The target is the bacterial ribosomal silencing factor RsfS: MSTTTTEKTSRECALIAACAADEKKATDIMVQEVRDLIGVTDYFVIATASNNRQVEAIIDEIEDAVRTKAQMKPLHREGTQDGTWSLLDYGSFVVHVFQPETREYYRLEALWNDAPVIDLAAEAGLTDIEYSDRIAKMLGKE

The starting antibody Fv (numbered sequentially per chain, with H: for heavy, L: for light and target residues unprefixed): VH: QITLKESGPTLVKPTQTLTLTCTFSGFSLSTSRVDVSWIRQPPGKALEWLALILFFGIYVNNPSLKSRLTVTKDTSKNQVVLTMTNMDPVDTATYYCARPGRNYEADYWGQGTLVTVSS VL: DIQMTQSPSSLSTSVGDRVTITCRASQGIENYLAWYQQKPGKAPKLLIYEASSLQSGVASRFSGSGSGTDFTFTISSLQPEDVATYFCQQLYLSPFTFGQGTKLEIK

Structure prediction before any mutation:
């Protein structure tokens, strides 16, 4: 008989990661539900950091929050040496943290345009996230 | 200096799976952080964007083709592979691989390969 | 999906003429638009990216303008080698759709 009293859903884990990114003042935080599009993961958590130190702070806060609240470690951790892109792969969700120029170069959120986007204000109480004009328009916050 | 070449069958029967390979020359996929796109063109018709594989291995496909498309990268062979299931005569087209630029516009194209789907 | 509508569908003009082709997006795409030239039997060639930026190695007689939903491609003085089909493509949101093309011929 399985005991499941503390297991978090992949959606809840993605929200934990988004909240952690917000605590470290990440901008352009988005959570996309990609399960039906990609088939290898359920969610992308995407955030922007202004410099190398903030990238590391966001990544560290996400790792700590997911470990303490969901008892998960990433399967893979990747990133560029210059800190312009970092990735945490948890299997059921994947975290991407970009610096601004790299965020705009890849426009990762535009690639899966028909993916549902979680309403972070409604589901996680994140009401003060700073969004660039491009992301705000994409989210319908014009 | 960069060249791309599509290879694979030119004739496929309906319901079969198509496998096309894009081979790169003039640089290495493992060191160049290059994204690759697939585009097709039915005879006499408009271009249709099919898929993109990012340098870190995740791919996205055109939703109109849903789960019919899979794209993989084999950096040891300097190749990208497109697999398309359940082929139909309407899928007859010239298939191109391309290297996208900054905004994913295709700035380097392969020569294309015509794939005909018929009994 | 973002629909791209080109006009005209075909055009026949004389060497030296100014050629104008338009492309309209079904929603705002900012400047995420490219123009391609395709000669018969060949792969397309990128001419213009970001609506108005000329690709390296492309002749200066080609130009692009516009933003939002309405875009224009111009050949300032048509040359014989410009006989081709021209396509626009939006790169704002996936899937990255193309216009249906404009076939350009010389009288």
């Amino acid at each position: 008989m399985s005991t499941t009293t503390t297991e978090k859903t992949s959606r809840e884990c993605a929200l934990i990661a988004a909240c952690a990114a917000d605590e470290k003042k990440a901008t352009d935080i988005m959570v996309q539900e990609v399960r039906d599009l990609i088939g290898v993961t359920d969610y992308f958590v995407i955030a922007t950091a202004s410099n190398n130190r903030q990238v590391e702070a966001i990544i560290d806060e996400i790792e700590d929050a997911v470990r303490t609240k969901a008892q998960m470690k990433p399967l893979h951790r990747e990133g560029t040496q210059d800190g312009t892109w970092s990735l945490l792969d948890y299997g059921s969700f994947v975290v991407h943290v970009f610096q601004p120029e790299t965020r705009e170069y890849y426009r990762l959120e535009a690639l899966w345009n028909d993916a549902p986007v979680i309403d972070l204000a409604a589901e996680a109480g994140l009401t003060d996230i700073e969004y660039s004009d491009r992301i705000a328009k994409m989210l319908g916050k014009e | 200096q960069i060249t791309l070449k599509e290879s694979g069958p030119t004739l496929v029967k309906p319901t079969q799976t198509l496998t096309l390979t894009c081979t790169f020359s003039g640089f290495s996929l493992s060191t160049s952080r290059v994204d690759v796109s697939w585009i097709r063109q039915p005879p006499g018709k408009a271009l249709e964007w099919l898929a993109l594989i990012l340098f870190f291995g995740i791919y996205v496909n055109n939703p109109s083709l849903k789960s019919r498309l899979t794209v993989t990268k084999d950096t040891s062979k300097n190749q990208v592979v497109l697999t398309m299931t359940n082929m139909d005569p309407v899928d007859t087209a010239t298939y191109y691989c391309a290297r996208p630029g900054r905004n994913y516009e295709a700035d380097y194209w392969g020569q294309g390969t015509l794939v005909t789907v018929s009994s | 999906d973002i629909q791209m509508t080109q006009s005209p569908s075909s055009l026949s003009t004389s060497v030296g003429d100014r050629v104008t082709i338009t492309c309209r997006a079904s929603q705002g795409i900012e400047n995420y638009l490219a123009w391609y030239q395709q000669k018969p039997g060949k792969a397309p060639k990128l001419l213009i990216y970001e609506a108005s930026s000329l690709q390296s190695g492309v002749a200066s007689r080609f130009s692009g303008s516009g933003s939002g939903t309405d875009f224009t491609f111009t050949i300032s003085s048509l040359q014989p080698e410009d006989v081709a089909t021209y396509f626009c493509q939006q790169l704002y949101l996936s899937p990255f759709t193309f216009g249906q093309g404009t076939k350009l011929e010389i009288k």

All structures and effects here come from computational predictions, not measurements.

Round 1 tries H:Asn103→Gly in CDR-H3, where the asparagine only grazes the target's Arg107. The predicted effect is negative. Glycine stays just as marginal to Arg107, while H:Phe55 loses its contact with Tyr106. A more flexible loop may unsettle nearby packing in this background. The starting design remains the reference, the best design so far.

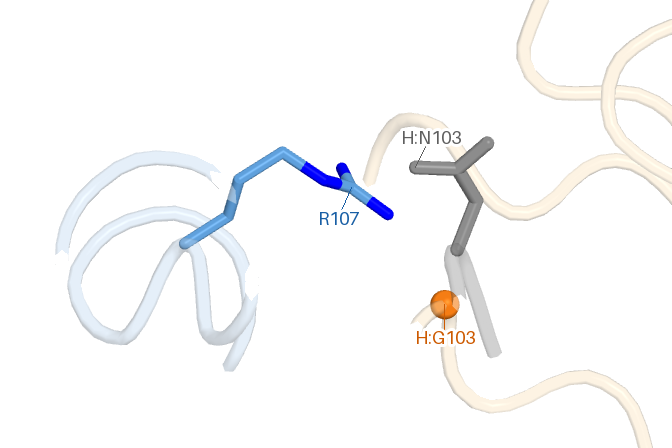
H:Asn103→Gly beside Arg107, with the old side chain in gray, the new one in orange and target residues in blue. Only one of the repeated predictions is pictured each time, with dashes for its possible hydrogen bonds; the description keeps to bonds found in a majority of the models.

Round 2 makes H:Ser30→Ala at a CDR-H1 position with no lasting target contact. Predicted affinity is essentially unchanged. Alanine doesn't engage RsfS either, so the hydroxyl seems dispensable. The replacement is not kept.

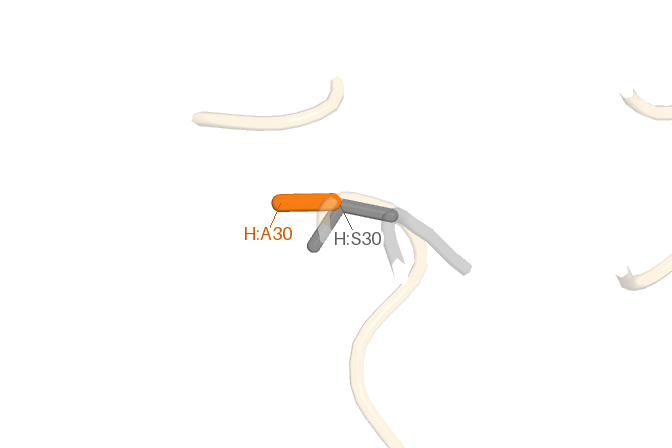
H:Ser30→Ala, with no target residue near enough to draw.

Round 3 combines H:Gly101→Leu + H:Asn103→Pro + H:Tyr104→Lys + L:Tyr32→Phe. The first two residues brush Tyr105 and Arg107, respectively. H:Tyr104 lies against Tyr106 and Leu111 and hydrogen-bonds to the Tyr106 backbone, while L:Tyr32 in CDR-L1 rests on Arg107.

Predicted binding is much weaker, and the antibody can no longer be placed reliably. Putting a charged lysine where a ring covers hydrophobic residues is a plausible cause, although leucine and proline could also distort CDR-H3.

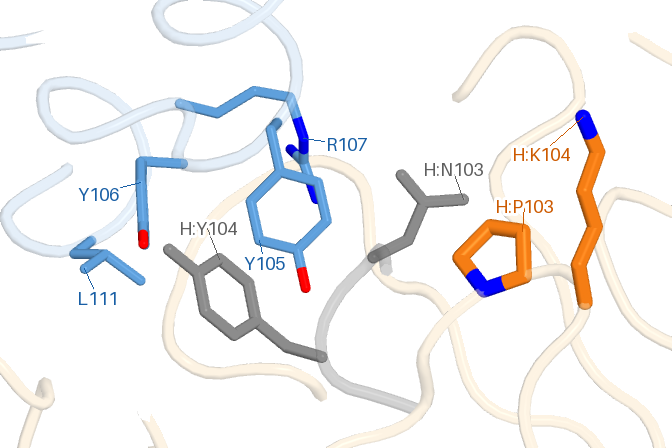
H:Tyr104→Lys and H:Asn103→Pro, overlaid on the reference pose, with Tyr105, Tyr106, Arg107 and Leu111.

Round 4 tests L:Glu30→Gln in CDR-L1, where the glutamate forms a salt bridge with Lys137. The predicted effect is neutral. Glutamine only skims Arg134 and Lys137, but L:Tyr32 picks up Arg134 and the H:Asn103 backbone gains a hydrogen bond to Arg107. These may offset the lost bridge, or the bridge may contribute little. The reference keeps glutamate.

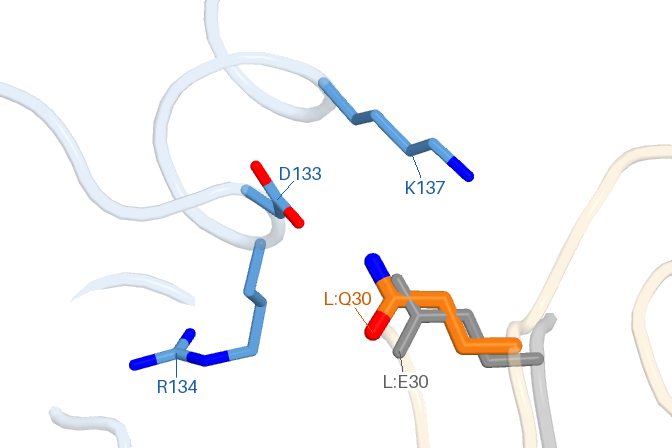
L:Glu30→Gln with Asp133, Arg134 and Lys137.

Round 5 is H:Val60→Thr, at a CDR-H2 residue that sits against Leu111 and Trp112. Predicted binding stays about level. Threonine still leans on Trp112 and now hydrogen-bonds to it and to the Leu111 backbone. It has nearly valine's shape, and the new bonds probably just repay the cost of taking a hydroxyl out of water. Valine stays.

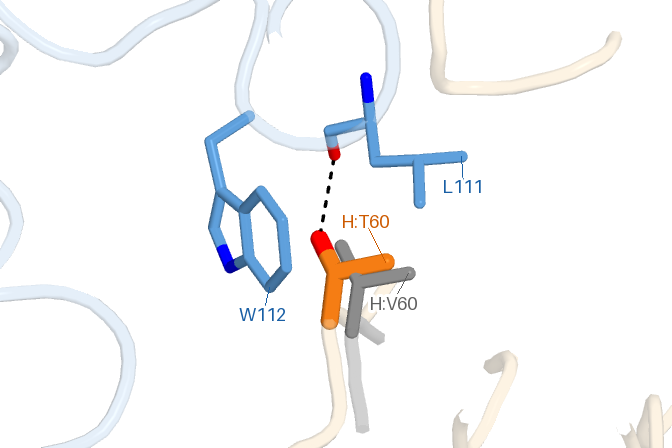
H:Val60→Thr next to Leu111 and Trp112.

Round 6 brings H:Leu54→Phe + H:Tyr104→Trp + L:Tyr32→Gln + L:Leu91→Tyr. H:Leu54 in CDR-H2 shares Leu111 with H:Tyr104, which also holds Tyr106. Arg107 is met by the L:Tyr32 side chain and by a hydrogen bond with the L:Leu91 backbone in CDR-L3.

Predicted affinity decreases sharply, with no dependable binding geometry. Three of the side chains grow, so crowding around Leu111 and Arg107 is a reasonable guess.

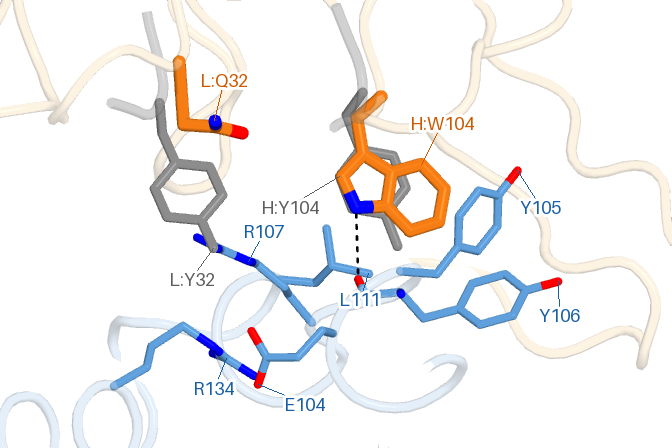
H:Tyr104→Trp and L:Tyr32→Gln with target residues including Tyr106, Arg107 and Leu111.

Round 7 applies H:Val60→Tyr + H:Tyr104→Phe + L:Tyr32→Trp + L:Phe96→Tyr. H:Val60, H:Tyr104 and the CDR-L3 residue L:Phe96 all touch Leu111, and L:Tyr32 flanks Arg107.

The set is predicted to diminish binding greatly, and the complex is too uncertain to read contacts from. Position H:60 accepts the similarly sized threonine but may lack room for a ring. H:104 also loses its hydroxyl, and the effects can't be separated.

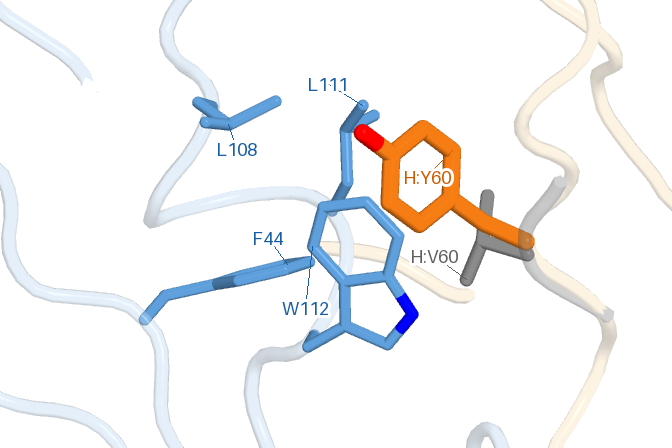
H:Val60→Tyr, overlaid on the reference pose, with Phe44, Leu108, Leu111 and Trp112.

Round 8 tries H:Leu54→Phe + H:Asn103→Ala + H:Tyr104→Val + L:Leu93→Ile. H:Leu54 contacts Leu111, H:Asn103 is at the fringe of Arg107, H:Tyr104 spans Tyr106 and Leu111, and L:Leu93 lies along Ala110 and Asn113.

The predicted effect is strongly negative, and no clear docking emerges. Valine can supply neither tyrosine's reach nor its hydrogen bond, which may be part of the explanation.

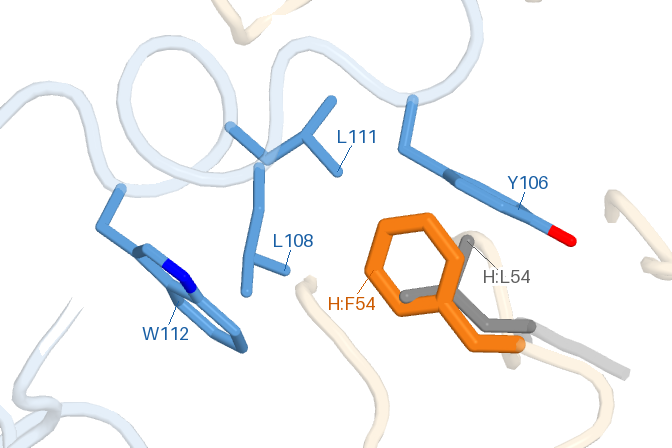
H:Leu54→Phe among Tyr106, Leu108, Leu111 and Trp112.

Round 9 combines H:Arg33→Glu + H:Ile58→Gln + H:Asn103→Gly + H:Ala106→Leu. H:Arg33 in CDR-H1 scarcely reaches Thr80, and H:Ile58 in CDR-H2 rests on Phe44 and Trp112. In CDR-H3, H:Asn103 grazes Arg107 and H:Ala106 has no consistent target partner.

Predicted affinity increases, and this becomes the reference with all four replacements. H:Glu33 settles against Thr80, H:Gln58 keeps Phe44 but gives up Trp112, and the two CDR-H3 positions remain peripheral. Elsewhere, H:Leu54 reaches Trp112 and L:Ser94 adds a hydrogen bond to Asn113, suggesting a snugger fit. Since the glycine alone is unfavorable in round 1, the gain presumably comes from its companions or from the combination.

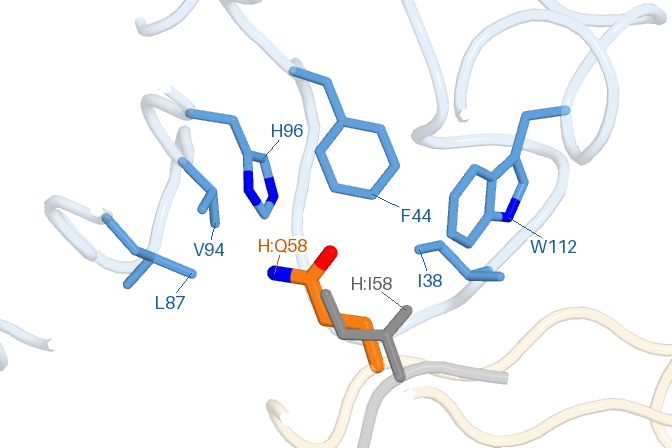
H:Ile58→Gln with target residues including Ile38, Phe44 and Trp112.

Round 10 makes H:Tyr104→Asp + L:Leu91→Tyr + L:Tyr92→Val + L:Phe96→Ile. H:Tyr104 and L:Phe96 help enclose Leu111, while the backbones of L:Leu91 and L:Tyr92 both hydrogen-bond to Arg107.

Predicted binding is far weaker, with no trustworthy placement on RsfS. A carboxylate is likely a poor match for the Tyr106 and Leu111 surface, and three CDR-L3 replacements could shift the backbone that holds Arg107.

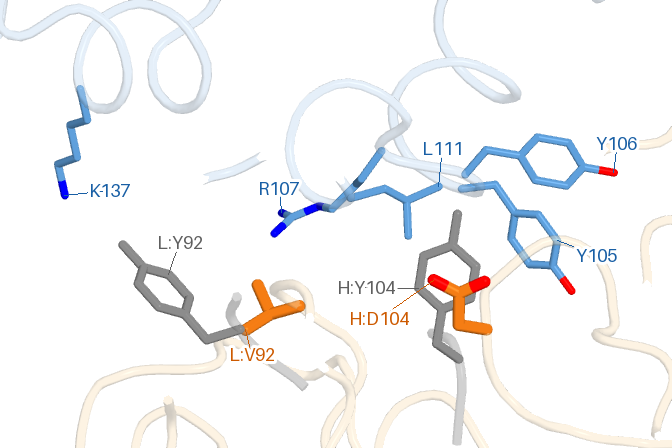
H:Tyr104→Asp and L:Tyr92→Val with Tyr105, Tyr106, Arg107, Leu111 and Lys137.

Round 11 tests H:Tyr104→Phe alone. The tyrosine has ring contacts with Tyr106 and Leu111, plus its hydrogen bond to the Tyr106 backbone. The replacement is predicted to diminish binding. Phenylalanine preserves both ring contacts but cannot form the bond, which is good evidence that the hydroxyl itself contributes. Tyrosine stays.

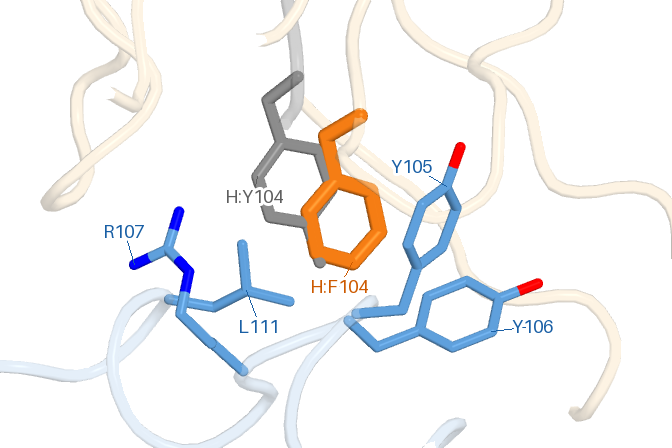
H:Tyr104→Phe with Tyr105, Tyr106, Arg107 and Leu111.

Round 12 is H:Glu105→Arg, at a CDR-H3 position with no persistent target contact. The predicted effect is positive, and the arginine joins the reference. It has no stable partner on RsfS either, so contacts don't explain the result. The target is acidic overall, making longer-range electrostatics one possibility and a change in loop shape another.

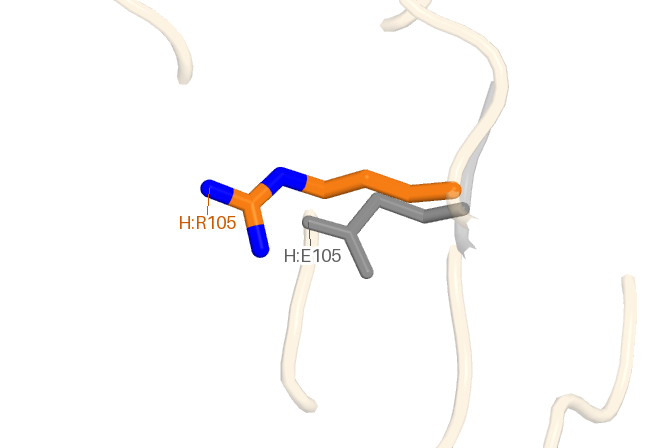
H:Glu105→Arg, with no target residue near enough to draw.

Round 13 applies H:Asp35→Leu + H:Gly103→Trp + H:Tyr104→Ile + L:Phe96→Tyr. H:Asp35 in CDR-H1 lightly touches Tyr106, and H:Gly103 skims Tyr105 and Arg107. H:Tyr104 bonds to Tyr106 and, like L:Phe96, contacts Leu111.

A large decrease in predicted affinity follows, and the binding mode is unresolved. Losing the tyrosine probably contributes, and tryptophan may not fit in glycine's place.

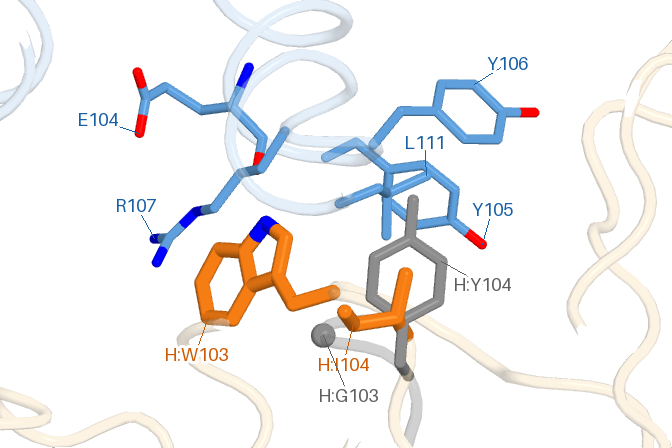
H:Tyr104→Ile and H:Gly103→Trp with Glu104, Tyr105, Tyr106, Arg107 and Leu111.

Round 14 brings H:Phe56→Tyr + H:Tyr104→Thr + L:Tyr32→Thr + L:Leu91→Asn. In the reference, H:Phe56 of CDR-H2 nestles among Trp85, Leu87, His96 and Leu108. H:Tyr104 engages Tyr106 and Leu111, and both light-chain residues hold Arg107.

Predicted binding is much weaker, though the contacts can still be read. H:Tyr56 touches Glu78, Leu87 and His96 and hydrogen-bonds to His96, but leaves Trp85 and Leu108. H:Thr104 hardly reaches Leu111, L:Thr32 only brushes Arg107, and L:Asn91 disengages. Also gone are the H:Phe55 contact with Tyr106, the L:Tyr92 bond to Arg107 and the L:Glu30 salt bridge.

In exchange, H:Glu33 bonds to the Gln81 backbone, H:Gln58 meets Ile38, and the H:Arg102 backbone bonds to Tyr105. Apparently these gains cannot make up for a loosened grip on Tyr106, Arg107 and Leu111.

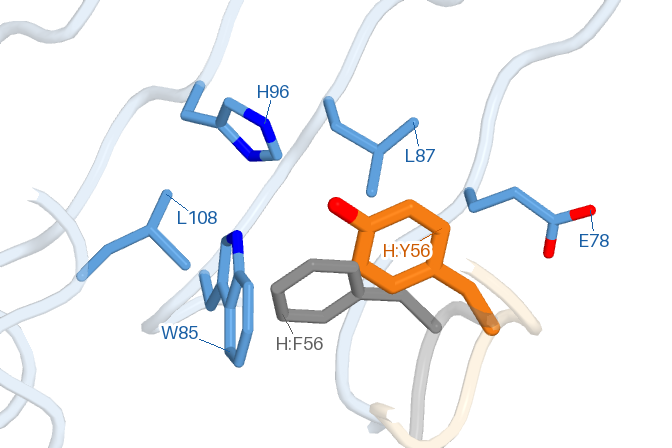
H:Phe56→Tyr with Glu78, Trp85, Leu87, His96 and Leu108.

Round 15 tries H:Glu33→Thr + H:Leu54→Met + H:Arg102→Leu + L:Leu91→Trp. H:Glu33 rests on Thr80, H:Leu54 on Tyr106, Leu111 and Trp112, and H:Arg102 on Tyr105. L:Leu91 makes its backbone bond to Arg107.

The predicted effect is strongly negative, and the antibody's position becomes uncertain even with H:Tyr104 intact. A bulky tryptophan may displace CDR-L3, or methionine may fit less well than leucine, but no single replacement can be blamed.

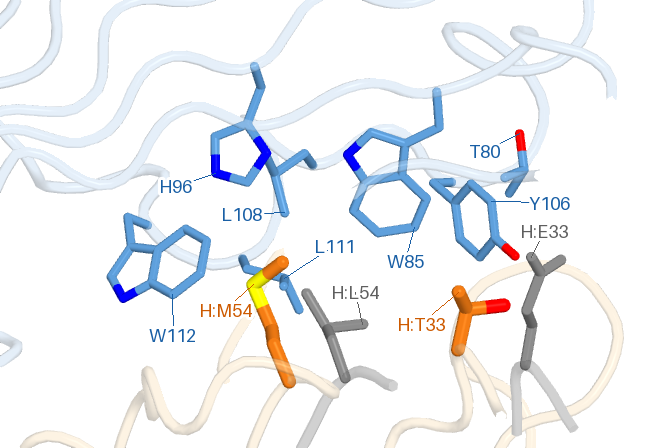
H:Leu54→Met and H:Glu33→Thr with target residues including Thr80, Tyr106, Leu111 and Trp112.

The best design overall is the reference from round 12, carrying H:Arg33→Glu + H:Ile58→Gln + H:Asn103→Gly + H:Glu105→Arg + H:Ala106→Leu. Its predicted binding is much stronger than the starting design's, and its interface is modelled with confidence.

Its sequence is: VH: QITLKESGPTLVKPTQTLTLTCTFSGFSLSTSEVDVSWIRQPPGKALEWLALILFFGQYVNNPSLKSRLTVTKDTSKNQVVLTMTNMDPVDTATYYCARPGRGYRLDYWGQGTLVTVSS VL: DIQMTQSPSSLSTSVGDRVTITCRASQGIENYLAWYQQKPGKAPKLLIYEASSLQSGVASRFSGSGSGTDFTFTISSLQPEDVATYFCQQLYLSPFTFGQGTKLEIK

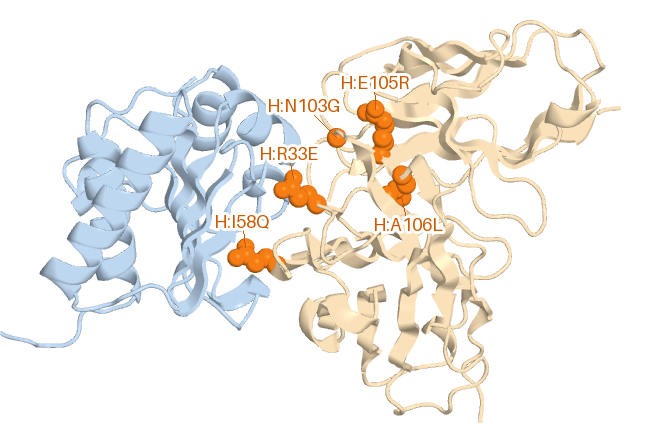
The whole final complex, with RsfS in pale blue, the antibody in pale orange and side chains that differ from the start as orange spheres.

The predictions favor a binder that grips RsfS from Tyr105 to Asn113. The clearest preference is tyrosine at H:104, with a ring for Tyr106 and Leu111 and a hydroxyl for the Tyr106 backbone. Hydrophobic H:Leu52, H:Leu54, H:Val60 and L:Phe96 surround Leu111, with threonine tolerated at H:60, while aromatic H:Phe55 and H:Phe56 cover the patch around Trp85. On the light chain, the L:Tyr32 ring and the L:91 and L:92 backbones hold Arg107, and small, polar L:Ser94 bonds to Ala110, Leu111 and Asn113. The salt bridge to Lys137 appears optional.

The predicted gains come from outside this core: arginine at H:105 and, as a group, H:Glu33, H:Gln58, H:Gly103 and H:Leu106. The predictions argue against replacing H:Tyr104, introducing H:Gly103 on its own, or changing several core residues at once, whether to larger or smaller side chains.